Engineer: The target is UPF0235 protein ADN00_00080, from Chloroflexota.

Target sequence: MKSNSPKFKDGKTGVALTVRVTPRSKKNEIVEILDDGTLKIRLTAPPLEGRANKVLIQFLAEVLSVSESRIDIVAGETGRNKLVTIEDMDAKDLQARISLALGVKKD

Starting binder sequence: SENEVEETFVFIIYPKGSSIPLGVIRLTAKVDKSKKDDFKEAFKEAFEKVLKEAKKKHGDNIRIVFVPKDISAENLESIKDYLEKEGISLQ

Backbone model:
């Protein structure tokens, strides 16, 4: 999206997804995709809210092959259900990247 | 203006009746802190741009949610009547 106003920089579009986090796991992994599109994720981080969020962003950046700077947690910072946004991505691209990540995880 | 700060507005677009997002739009504007209503006017312009783009891409059966995460309480208060008028939910 391109801004036509002198006040605004060019706009950025992206995707959102809901993530459900289980902390204190043996490894970081995507477990499954729920019917409502929620991504279930296990994380090694302790249940300290700041640490789980940092590990989540790092994990998502790695498995989706995007820079951490494109990822933000916009709701649920203190809970297990989190709303995440990713800049410069559309839903089709996100789904393809999630599918690729799920295909690899089963080693 | 010498009192300019950058404000970033984040909007999530949903279909009406659904919690599965259609997309996200992020806009960054320069806001003059010395002008009392400048934040509110920037927000109104941001929302008008977002609504137009979201309807063009996804049709009219949408609802738009504003993310207040990085917005000061004072600035959020300044737009509360506009949020109610336009039916804009907070995340």

The structures, and each mutation's effect on binding, are computed rather than measured.

The first candidate changes binder Ala29 to Ile. The alanine sits on strand 2, against target Phe8. What happens?

Analyst: It ranks worse, so alanine stays. Ile29 touches target Lys7 as well as Phe8, but binder Glu45 loses its hydrogen bond to target Ser5. The branched side chain may crowd this target loop.

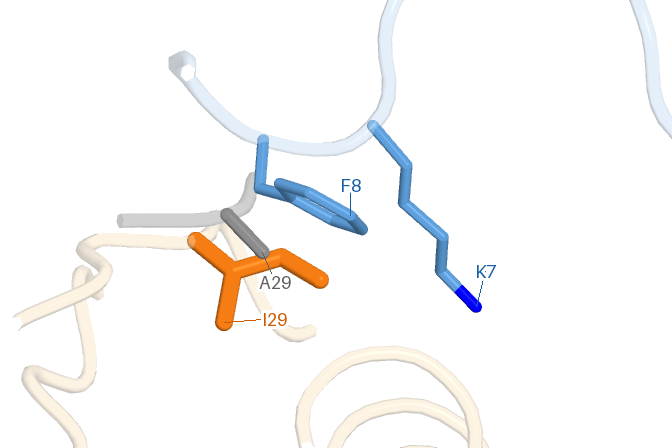
Binder Ala29 to Ile beside target Lys7 and Phe8, with the old side chain gray, the new one orange and target residues blue. The close-ups each come from a single predicted structure, whose polar contacts are dashed; a bond that most other predictions lack is treated as absent in the text.

Engineer: Binder Lys49, on helix 1, lies against target Met1 and Phe8. What about Lys49 to Asn?

Analyst: The prediction is about level, and lysine remains. The shorter asparagine keeps Met1 but no longer reaches Phe8, suggesting that this particular contact is dispensable.

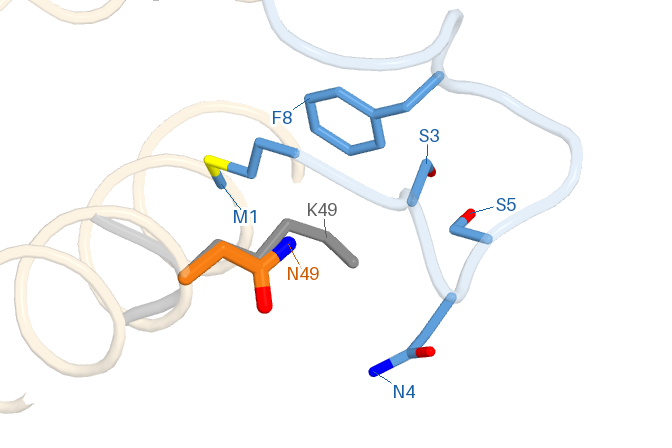
Binder Lys49 to Asn, with target Met1, Ser3, Asn4, Ser5 and Phe8.

Engineer: On the same helix, Ala46 also meets target Phe8. How does Ala46 to Leu fare?

Analyst: It is predicted to impair binding and is dropped. Leucine still touches Phe8, but the binder shifts. Its Ala42 meets target Pro6, while its Asp38 loses a salt bridge to target Lys7 and its Glu45 loses the bond to target Ser5. There is probably too little room for leucine.

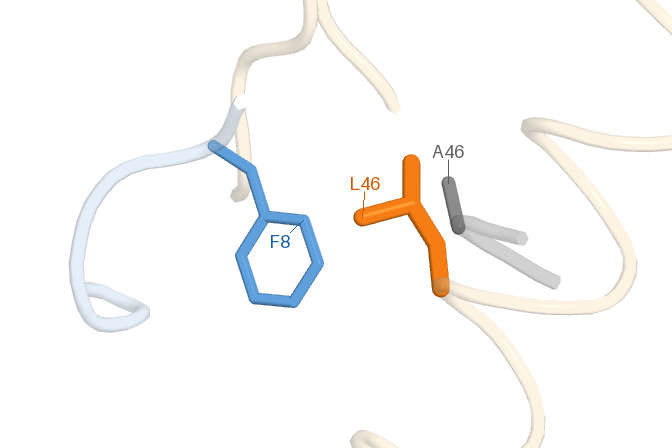
Binder Ala46 to Leu, with target Phe8.

Engineer: Back on strand 2, binder Leu27 contacts target Met1 and Phe8. What does Leu27 to Glu do?

Analyst: It comes out ahead in the prediction and becomes the parent sequence. Glu27 keeps Phe8 but gives up Met1, and binder Asp38 loses its bridge to target Lys7. These contacts do not explain the gain.

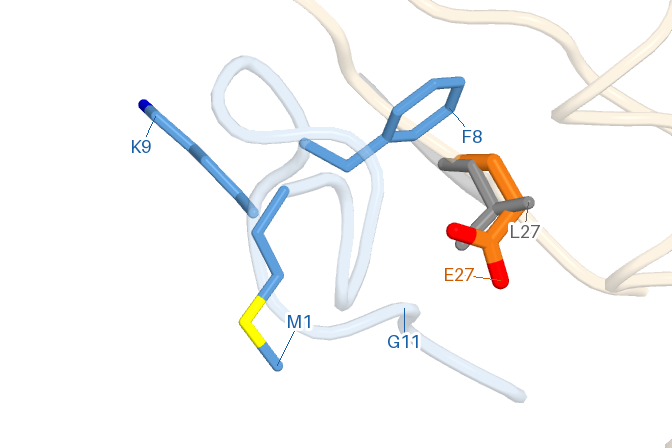
Binder Leu27 to Glu, with target Met1, Phe8, Lys9 and Gly11.

Engineer: Binder Val24, on that strand, shares a backbone hydrogen bond with target Gly14 and nestles against Gly14, Val15 and Thr85. And Val24 to Met?

Analyst: This candidate ranks better, so Met24 joins Glu27 in the parent sequence. Methionine keeps those contacts and reaches target Glu87. Binder Ile12 trades target Leu83 for Ala16, and the Asp38 bridge returns. A long, flexible side chain plausibly fits this surface of the target's strands more closely.

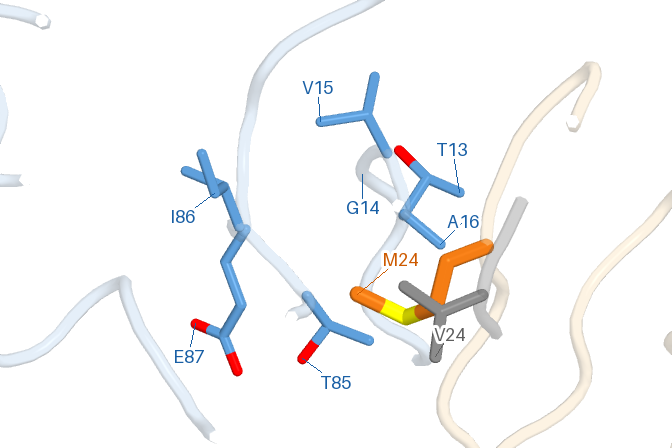
Binder Val24 to Met, with target Gly14, Val15, Thr85 and Glu87 among the residues shown.

Engineer: What about Asp38 to Met, replacing the binder's helix 1 residue that pairs with target Lys7?

Analyst: The ranking hardly moves, and aspartate stays. Uncharged methionine gives up the bridge and touches target Asn4, while binder Ala42 meets target Pro6. Either the bridge contributes little or the new contacts offset its loss.

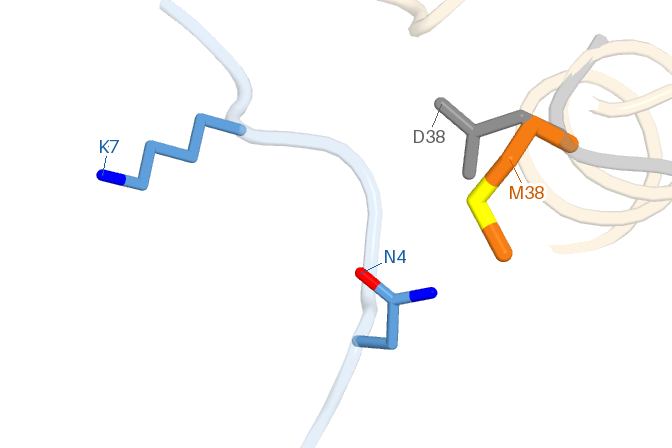
Binder Asp38 to Met, with target Asn4 and Lys7.

Engineer: Binder His58, on helix 1, has no lasting contact with the target. How does His58 to Phe compare?

Analyst: It ranks about the same and is not kept. Phenylalanine finds no steady partner either. Binder Ile25 and Arg26 gain contacts with target Thr13 and Lys12, respectively, and binder Met24 loses target Glu87, with no apparent net effect.

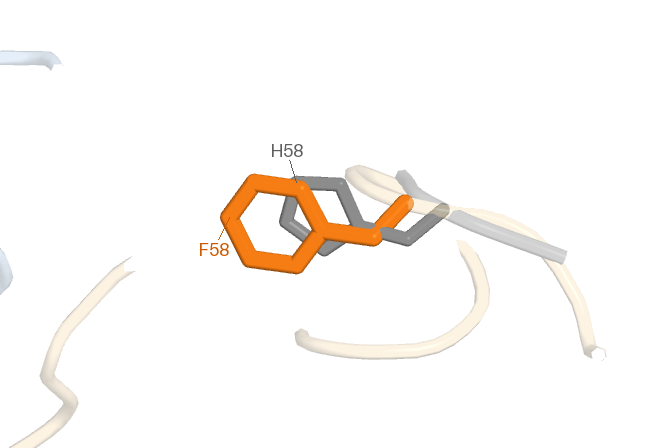
Binder His58 to Phe, with no target residue near enough to draw.

Engineer: Its neighbor Lys57 also lacks a consistent target contact. What comes of Lys57 to Gln?

Analyst: Predicted binding is essentially unchanged, so lysine remains. Glutamine only grazes target Thr13, probably too lightly to matter.

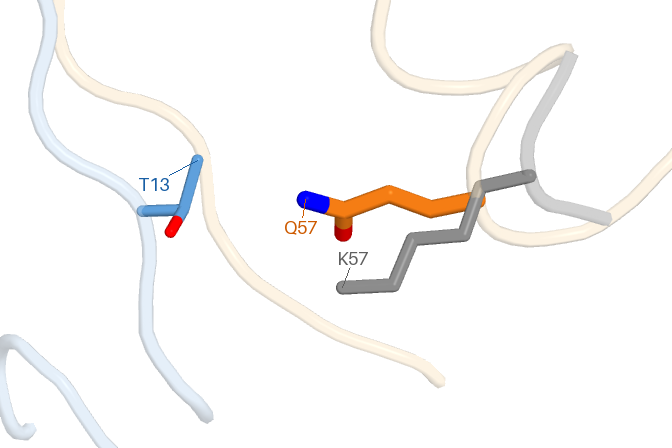
Binder Lys57 to Gln, with target Thr13.

Engineer: Binder Asp70 sits in a loop, without a steady partner on the target. And Asp70 to Gly?

Analyst: It comes out level, and the parent sequence stands. Glycine makes no lasting contact either. The bridge from binder Asp38 to target Lys7 disappears, again suggesting that it is dispensable.

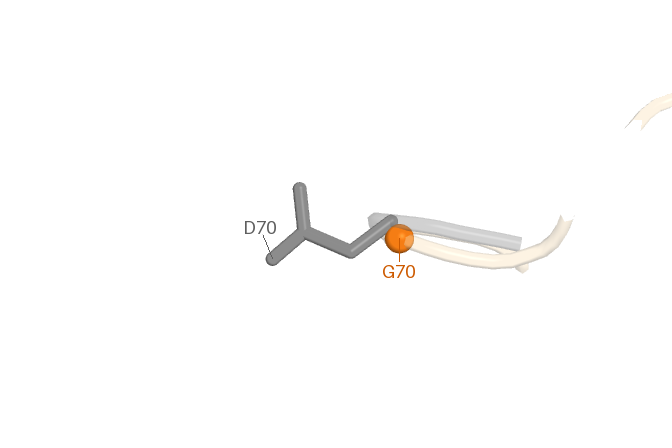
Binder Asp70 to Gly, with no target residue close enough to show.

Engineer: What about Glu48 to Trp, at a binder helix 1 position that does not regularly touch the target?

Analyst: The two rank alike, and glutamate stays. Even the large tryptophan ring forms no persistent contact, which likely explains the tie.

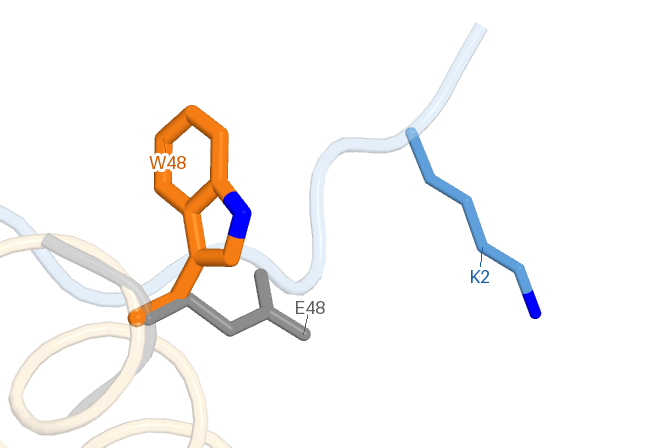
Binder Glu48 to Trp, with target Lys2.

Engineer: Binder Leu22, on strand 2, just brushes target Ala91. How does Leu22 to Ser do?

Analyst: It makes no real difference to the prediction and is set aside. Serine brushes Ala91 too, while binder Ile20 picks up target Gly37 and binder Arg26 settles against target Lys12. Leucine's hydrophobic bulk seems unnecessary here.

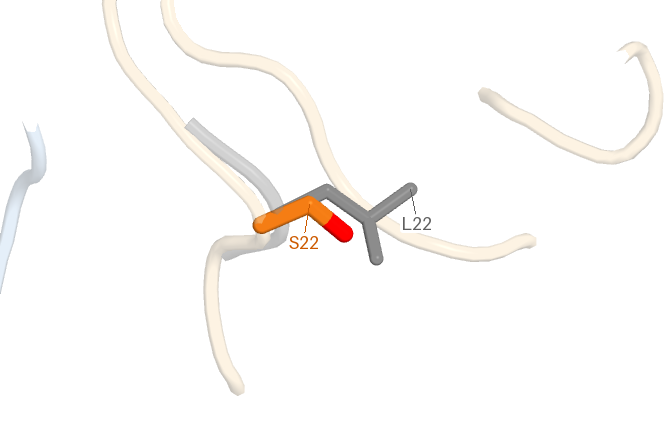
Binder Leu22 to Ser, with no target residue within drawing range.

Engineer: Binder Met24 bonds to the backbone of target Gly14 and covers Gly14, Val15, Thr85 and Glu87. What happens with Met24 to Leu?

Analyst: It falls far behind in the prediction, so methionine stays. Leucine loses Glu87 but keeps the rest. Binder Lys69 comes off target Val74, binder Asp70 approaches the likewise negative target Asp72, and binder Arg26 rests against target Lys12. Losing Glu87 is unlikely to be the whole cause, since that contact also vanishes with His58 to Phe at no cost. Valine and leucine both branch, so methionine's slender shape may be what fits.

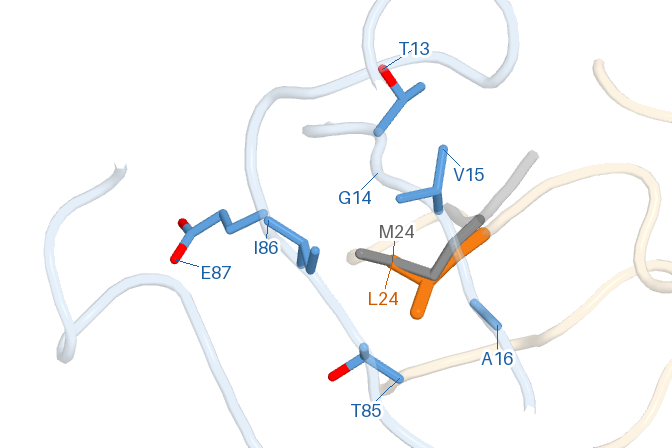
Binder Met24 to Leu, with target residues including Gly14, Val15, Thr85 and Glu87.

Engineer: On strand 2, binder Thr28 lies against target Lys9, and their backbones share a hydrogen bond. What about Thr28 to Tyr?

Analyst: It ranks about even, and threonine is retained. Tyrosine keeps both interactions and adds target Gly11 and Lys12, but binder Glu27 leaves target Phe8 and the Asp38 bridge opens. The gains and losses may cancel.

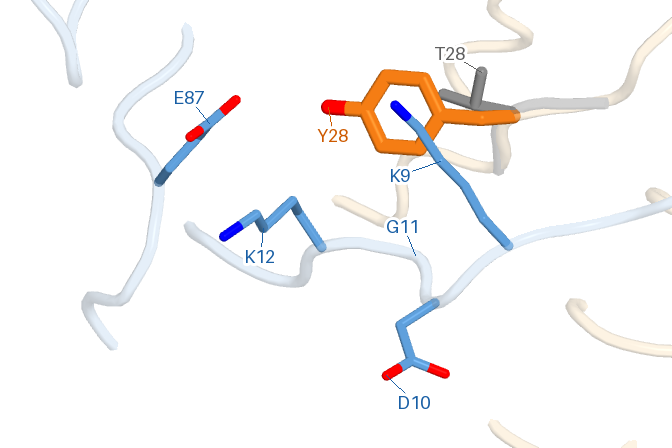
Binder Thr28 to Tyr, with target Lys9, Asp10, Gly11, Lys12 and Glu87.

Engineer: Binder Lys36 is a loop residue with no stable target contact. What does Lys36 to Leu change?

Analyst: Very little in the ranking, so it is not carried forward. Leucine does not engage the target either. Binder Lys69 loses its salt bridge to target Glu77, which suggests that this pairing is not essential.

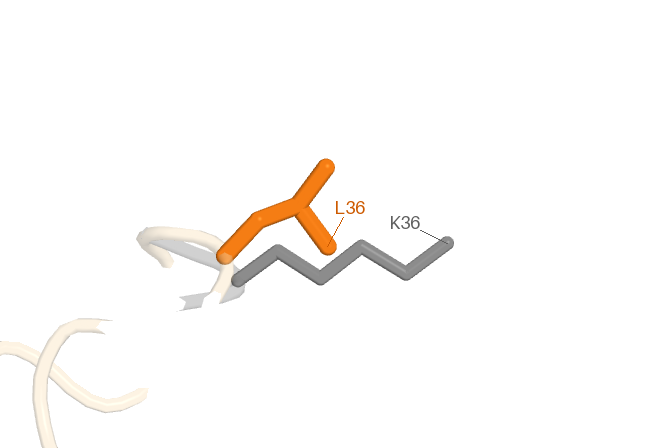
Binder Lys36 to Leu, with no target residue near enough to appear.

Engineer: Binder Glu27 rests against target Phe8. How does Glu27 to Gln fare?

Analyst: Predicted binding holds steady, and glutamate stays. Glutamine touches Phe8 as well. Since it is similarly shaped but neutral, glutamate's advantage over leucine probably comes from polarity or shape rather than charge.

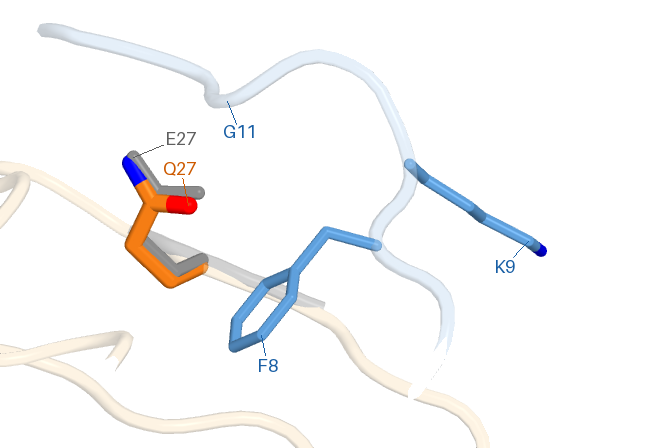
Binder Glu27 to Gln, with target Phe8, Lys9 and Gly11.

Engineer: Binder Arg26, on strand 2, has a backbone hydrogen bond with target Lys12 and a salt bridge with target Glu87. And Arg26 to Leu?

Analyst: That is predicted to impair binding severely, so arginine remains. Leucine preserves the backbone bond and touches Lys12 and Glu87, but cannot form the bridge. The likely cost is leaving the negative Glu87 beside a hydrocarbon in place of a positive partner.

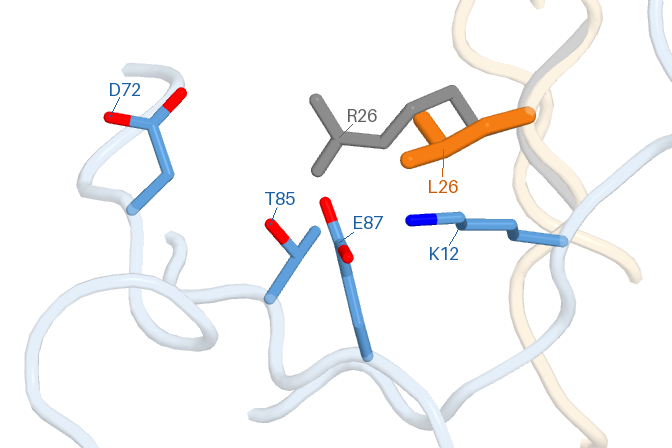
Binder Arg26 to Leu, with target Lys12, Asp72, Thr85 and Glu87.

Engineer: Further along that strand, binder Lys30 pairs its backbone with that of target Lys7. What about Lys30 to Arg?

Analyst: It ranks on a par with the parent sequence, which keeps lysine. The hydrogen bond persists, and the tie probably reflects a swap that preserves both backbone pairing and charge.

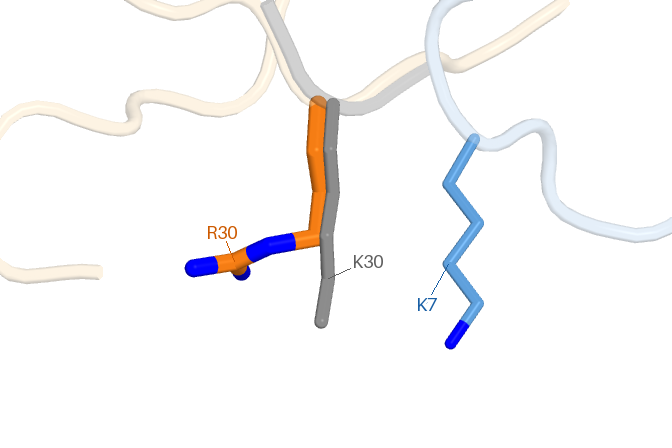
Binder Lys30 to Arg, with target Lys7.

Engineer: Which design is best overall?

Analyst: The one carrying Leu27 to Glu and Val24 to Met. It ranks better than the starting binder, and its interface is predicted with confidence.

Its sequence: SENEVEETFVFIIYPKGSSIPLGMIRETAKVDKSKKDDFKEAFKEAFEKVLKEAKKKHGDNIRIVFVPKDISAENLESIKDYLEKEGISLQ

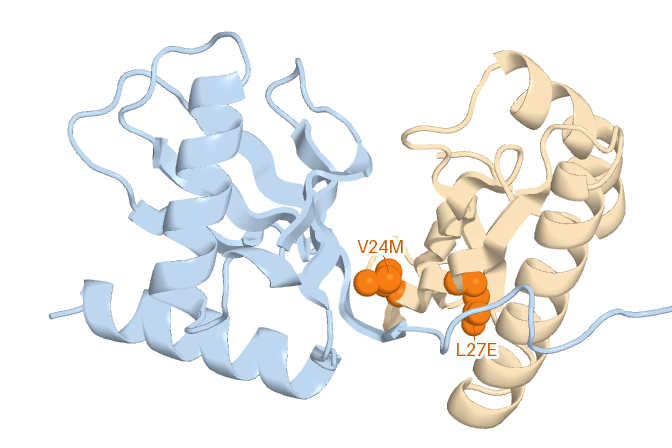
The final complex, with the target pale blue, the binder pale orange and the changed side chains, Met24 and Glu27, as orange spheres.

Engineer: So what does this target want from a binder?

Analyst: The predictions favor a strand whose positions 24, 26, 28 and 30 pair with the backbone of target Gly14, Lys12, Lys9 and Lys7, respectively. Along it, they favor flexible methionine at 24, arginine at 26 to bridge to target Glu87, and polar glutamate or glutamine at 27. Position 28 accepts threonine or tyrosine, and 30 accepts lysine or arginine. Beside target Phe8, small alanines are preferred at binder positions 29 and 46.

Binder Val67 and Lys69 add contacts around target Asp72 and Val74, though no candidate tests their side chains. Mutations at positions with little target contact bring no predicted gain, and the Asp38 bridge looks optional. The choices to avoid are extra bulk at 29 or 46, leucine at 27 and, above all, leucine at 24 or 26.